# Fitting a nanobody to a Rid family hydrolase

A glutamate sits on one of this target's helices, with a second glutamate a turn away and more helix and loops around it. The target is a Rid family detoxifying hydrolase from Bacillales, and the binder is a nanobody, numbered sequentially along its chain. All structures and binding changes here are computational predictions, not measurements.

Target: MNVMSSKFAPTAIGPYSQAIEHRGFIFMSGMLPIDPETNQLASLNIQEQTEQVLANIKNFLNDQGLELDQVIKTVMYITSMADFQVVNDIYASYFTTHRPARSCLEVSALPKGALIEIEAVVAKE

Starting nanobody: EVQLVESGGGLVQAGESLRLSCAASGSISNARFVGWYRQPPGKQREGVAAIIGGRLIFYAESVKGRFAISKANAKNTVYLQMNSLRPEDTAVYYCKVRIGYKAYWGQGTQVTVSS

Each mutant is made from the best design so far and compared with it.

## CDR1, CDR2 and the target's helices

The first mutant has tryptophan in place of the binder's Phe33, whose contacts are unknown because the starting design can't be placed reliably. The swap strengthens the predicted association. Trp33 lies against the target's Gln47, Glu48 and Glu51, and its larger ring probably covers their side-chain carbons better. It is carried forward.

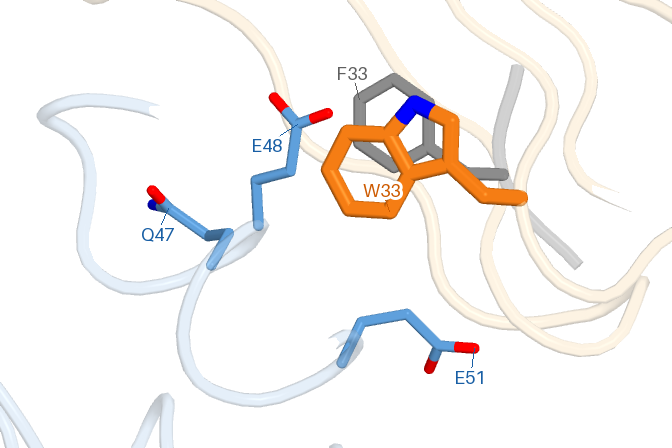
Tryptophan in place of Phe33 near Gln47, Glu48 and Glu51, with the old side chain gray, the new one orange and target residues blue. The close-ups each come from a single predicted structure, whose polar contacts are dashed; the text follows the consensus of the predictions, so the two can differ.

Next come serine in place of Arg32 and asparagine in place of Gly53. Arg32 touches the target's Glu51 and Tyr94, with a salt bridge to the former and hydrogen bonds to Ser93 and Tyr94; Gly53 has no steady contact. Predicted binding improves greatly. Ser32 hydrogen-bonds to Glu51, while Asn53 bonds to Ser93 and rests against Tyr94. Two short polar residues seem to share the arginine's job, though neither can be credited alone. Both stay.

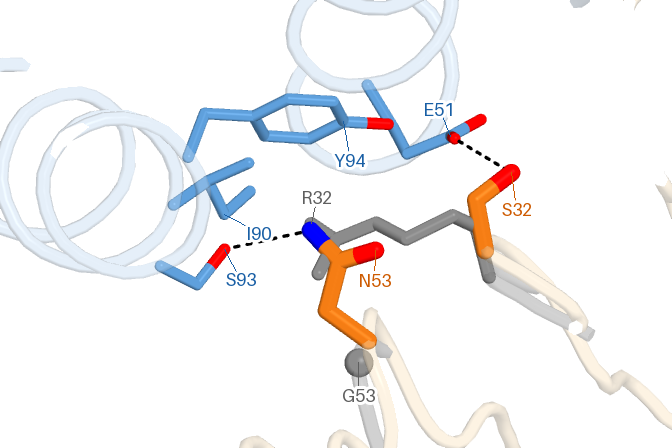
Serine in place of Arg32 and asparagine in place of Gly53, with target Glu51, Ile90, Ser93 and Tyr94.

## CDR3 and the glutamates

Now take glycine in place of Lys96, which forms a salt bridge with the target's Glu48. My read of the prediction: probably a large loss in affinity. No reliable pose remains. Glycine removes the charge pair and may also loosen the base of CDR3, so Lys96 stays.

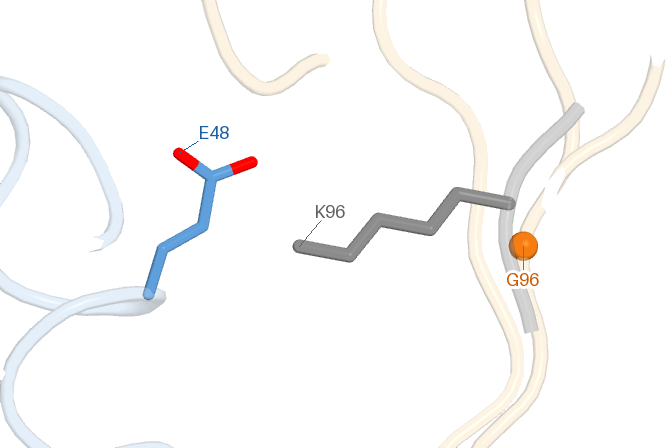
Glycine in place of Lys96, with target Glu48.

The next mutant has serine in place of Arg98 and leucine in place of Tyr101. Arg98 pairs with the target's Glu51 and hydrogen-bonds to Gln52, while Tyr101 leans on Phe8 and Glu37. Benchmarked against the best design so far, it ranks far lower for predicted binding and can't be placed confidently. I suspect the lost charge, but the swaps aren't separated. Both are dropped.

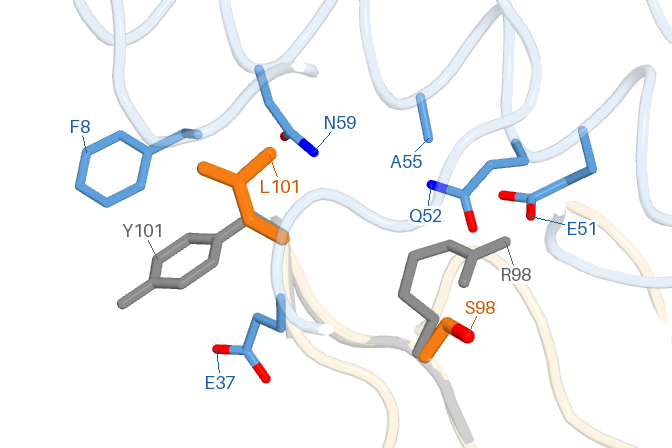
Serine in place of Arg98 and leucine in place of Tyr101, laid onto the earlier pose, with target Phe8, Glu37, Glu51, Gln52, Ala55 and Asn59.

## CDR2 and the ring in CDR1

Asparagine in place of Arg55 changes a residue that only grazes the target's Ala92, Ser93 and Thr96. Carrying it, the binder is essentially unchanged in predicted binding. Asn55 makes no lasting contact, which suggests this edge position contributes little here. Arg55 is retained.

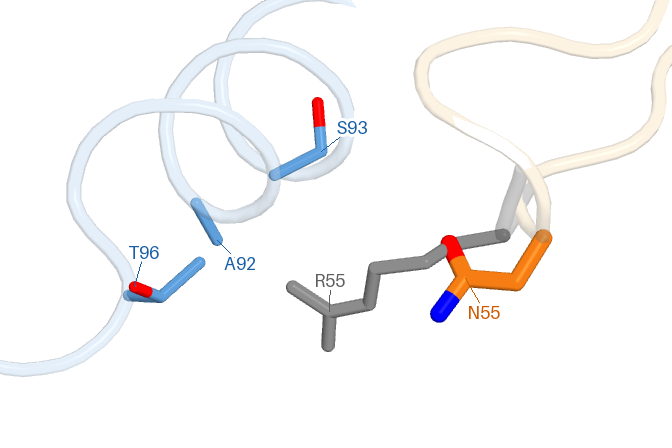
Asparagine in place of Arg55, with target Ala92, Ser93 and Thr96.

Then come asparagine in place of Trp33 and serine in place of Leu56. Trp33 covers the target's Gln47, Glu48 and Glu51, and Leu56 sits against Asp89 and Ile90. Together the swaps yield a far looser binder in the model, with no dependable pose. Both shrink a nonpolar surface, and either could be responsible. Neither is kept.

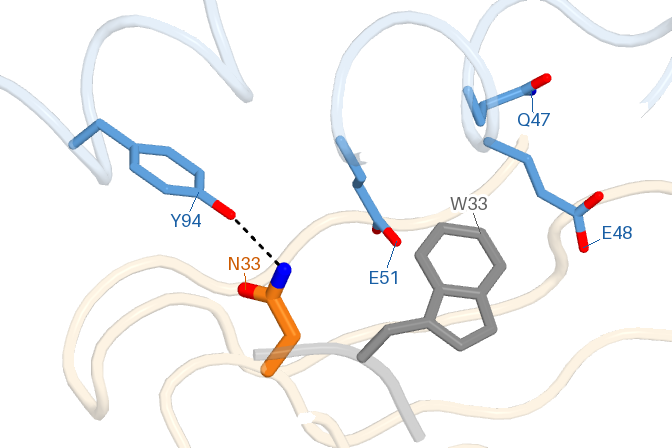
Asparagine in place of Trp33, with target Gln47, Glu48, Glu51 and Tyr94.

Another pair puts leucine in place of Ile52, which touches the target's Glu51 and Ile90, and histidine in place of Lys102, which touches Glu37. This weakens the predicted association. Leu52 keeps both neighbours and His102 hydrogen-bonds to Glu37. Elsewhere, the binder's Asn53 gains a bond to Ser93's backbone and Arg98 settles against Glu51 and Ala55, but Asn53 leaves Tyr94 and the binder's Phe58 leaves Val86. CDR2 may be seated less well, though I can't say which swap is responsible. The pair is dropped.

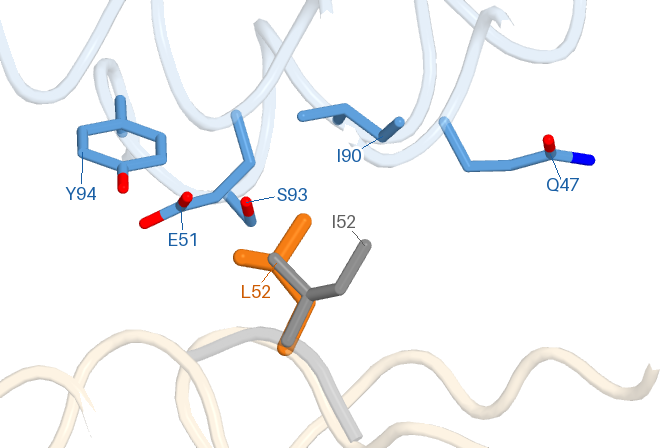
Leucine in place of Ile52, with target Gln47, Glu51, Ile90, Ser93 and Tyr94.

Threonine in place of Ile52 alters that same contact with Glu51 and Ile90 on its own. Predicted binding suffers badly. Thr52 just brushes the target's Ile90 and Ser93, and the links from Asn53 to Ser93, Leu56 to Ile90 and Arg98 to Glu51 are lost. Threonine is branched like isoleucine but smaller and polar, so nonpolar bulk here probably supports the surrounding contacts. Ile52 stays.

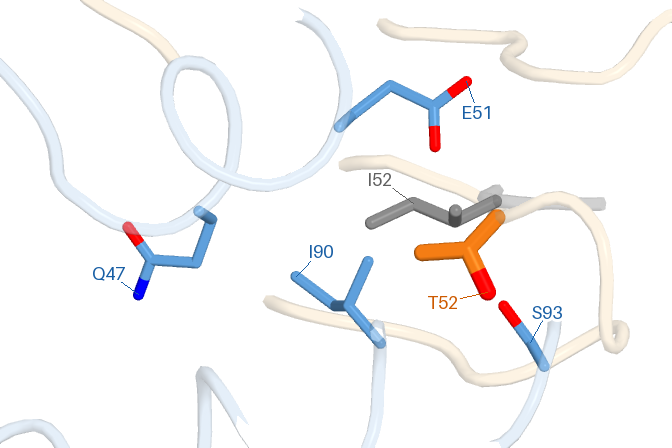
Threonine in place of Ile52, with target Gln47, Glu51, Ile90 and Ser93.

What about histidine in place of Trp33, the ring over Gln47, Glu48 and Glu51? Going by the model, it's probably a loss in affinity. His33 hydrogen-bonds to the target's Glu51 and Asn53 draws closer to Ser93, but Ser32's hydrogen bond and the salt bridges from Lys96 and Arg98 disappear. The smaller ring apparently fails to hold its neighbours in position, and it isn't kept.

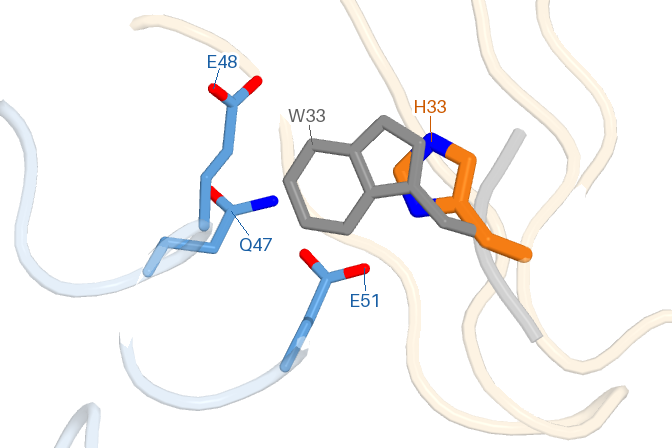
Histidine in place of Trp33, with target Gln47, Glu48 and Glu51.

Arginine in place of Trp33 offers those same glutamates a positive charge. This mutant ranks far lower for predicted binding, and its placement is uncertain. Charge evidently can't substitute for the broad ring, perhaps because Lys96 and Arg98 already serve both acids. Trp33 remains.

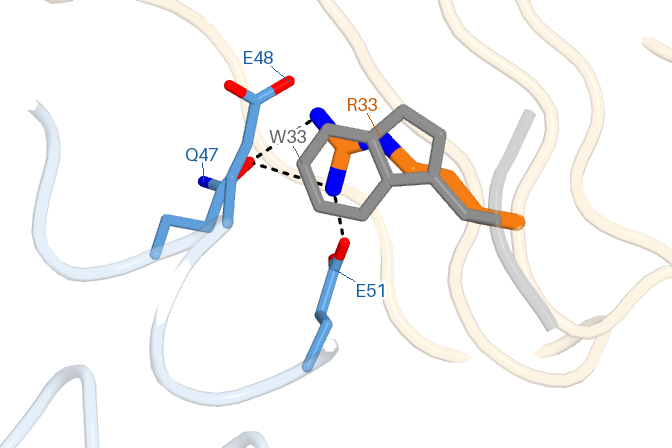
Arginine in place of Trp33, with target Gln47, Glu48 and Glu51.

## Across the binding loops

Next are glutamate in place of Asn53, the partner of the target's Ser93 and Tyr94, and leucine in place of Arg98, the partner of Glu51 and Gln52. Carrying both, the binder is severely impaired in predicted binding and finds no convincing pose. Adding an acid while removing a base plausibly suits this acidic surface poorly, though each swap's share is unknown. Both are discarded.

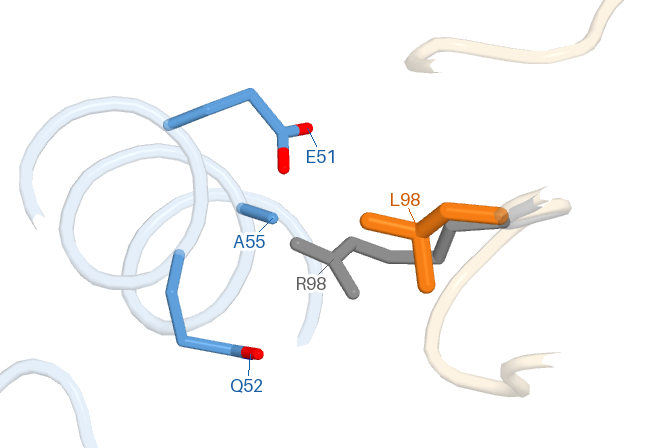
Leucine in place of Arg98, laid onto the earlier pose, with target Glu51, Gln52 and Ala55.

Proline in place of Tyr101 changes the CDR3 residue lying against the target's Phe8 and Glu37. It yields a tighter binder in the model. Pro101 keeps Phe8 and trades Glu37 for Asn59. Proline often sits well against aromatic rings, and it may also stiffen the turn. This becomes the best design so far.

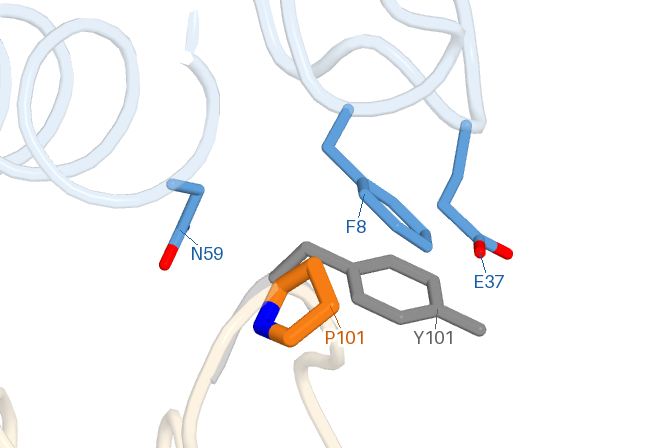
Proline in place of Tyr101, with target Phe8, Glu37 and Asn59.

Lysine in place of Trp33 again changes the cover over Gln47, Glu48 and Glu51. The swap weakens the predicted association. Lys33 touches the target's Glu51 and forms a salt bridge with Glu48, but Lys96 loses its own bridge and Ser32 its hydrogen bond. Extra contacts from Asn53 to Ser93 and Arg98 to Ala55 don't compensate. Lysine seems to take over an existing charge pair while giving up the ring's surface, so Trp33 stays.

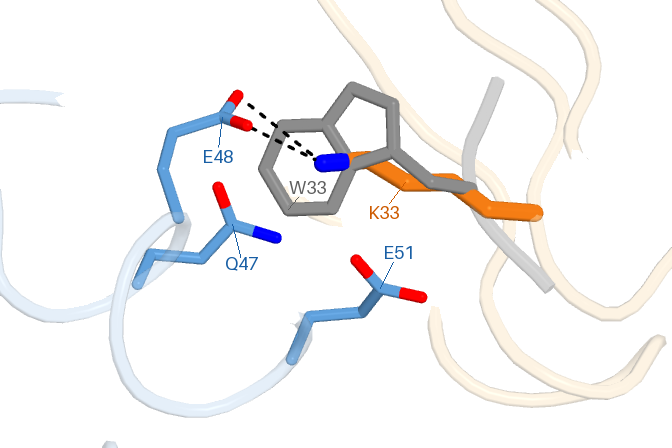
Lysine in place of Trp33, with target Gln47, Glu48 and Glu51.

Now try arginine in place of Leu56, which at this point touches the target's Asp89, Ile90 and Ser93. Predicted binding suffers heavily, and the pose becomes unreliable. Despite the nearby aspartate, this spot probably needs a compact nonpolar side chain against Ile90. Leu56 is retained.

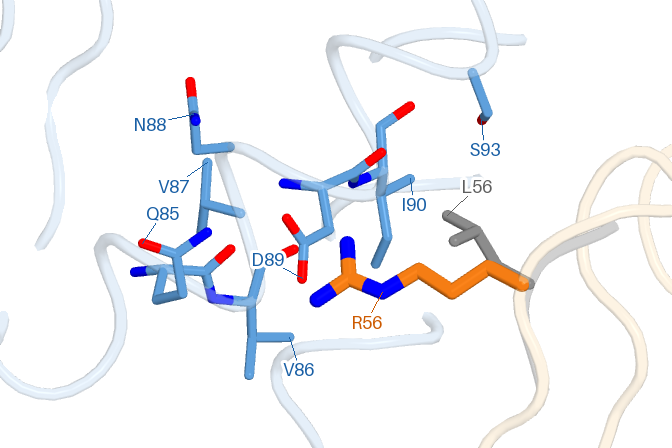
Arginine in place of Leu56, laid onto the earlier pose, with target Gln85 through Ile90 and Ser93.

## The rim and CDR3

Aspartate in place of Gly54 and threonine in place of Ala103 alter two residues without steady target contacts. My read of the prediction: probably a gain in affinity. Asp54 still has no regular partner, and Thr103 only skims the target's Asp35 and Glu37. Asn53 gains a bond to Ser93's backbone and Arg55 settles on Thr96. The effect may be indirect, since the swapped residues' contacts don't explain it. Both are carried forward.

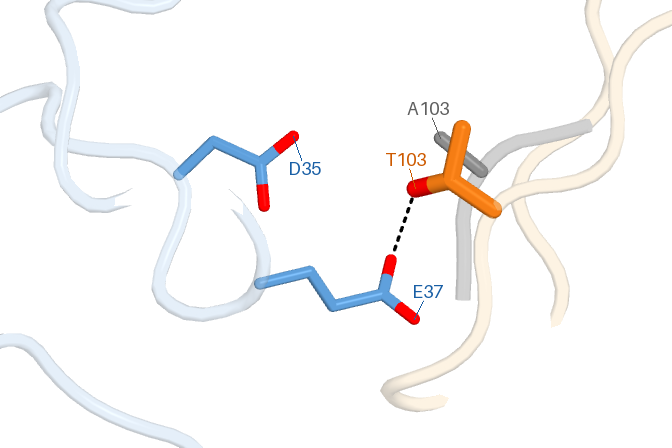
Threonine in place of Ala103, with target Asp35 and Glu37.

Threonine in place of Arg98 comes with asparagine in place of Lys102. Arg98 engages the target's Glu51, Gln52 and Ala55, whereas Lys102 hardly reaches Glu37. The mutant ranks far lower for predicted binding. Thr98 has no steady contact and Asn102 remains marginal. That points to the lost arginine, though it is never swapped alone. Neither change is kept.

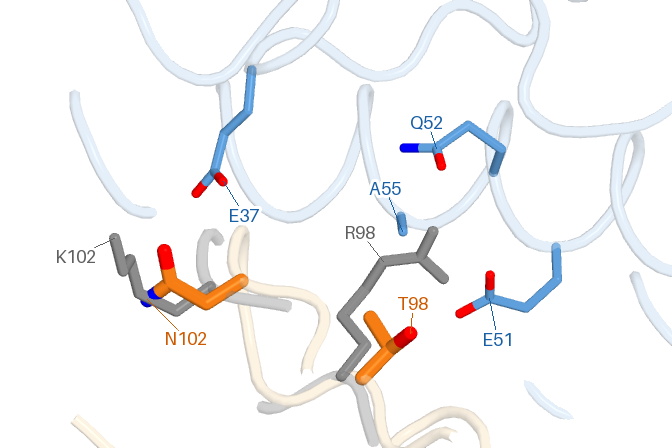
Threonine in place of Arg98 and asparagine in place of Lys102, with target Glu37, Glu51, Gln52 and Ala55.

## The whole interface

The best design overall carries Ser32, Trp33, Asn53, Asp54, Pro101 and Thr103. It is predicted to bind far better than the start, with a confidently modelled interface.

Final nanobody: EVQLVESGGGLVQAGESLRLSCAASGSISNASWVGWYRQPPGKQREGVAAIINDRLIFYAESVKGRFAISKANAKNTVYLQMNSLRPEDTAVYYCKVRIGPKTYWGQGTQVTVSS

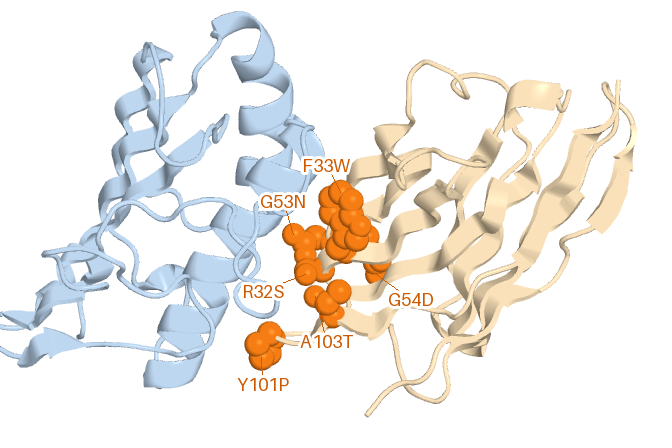
The final complex, with the target pale blue, the binder pale orange and side chains that differ from the start as orange spheres.

The predictions favor surrounding the target's Glu48 and Glu51 with a broad ring at binder position 33 and positive charges at 96 and, less directly shown, 98. Ser32 adds a hydrogen bond to Glu51, and framework Tyr37 adds one to Glu48. The target's Ile90 wants nonpolar company from Ile52, Leu56 and Phe58, with Asn53 alongside bonding to Ser93. In CDR3, Pro101 suits the target's Phe8 and Asn59, while Gly100's backbone bonds to Asn59.

The predictions argue against smaller or charged residues at 33, a small polar one at 52, arginine at 56, and removing the bases that face the two glutamates. Position 55 looks more tolerant. Judge any new hydrogen bond or salt bridge by what it displaces as well as what it adds.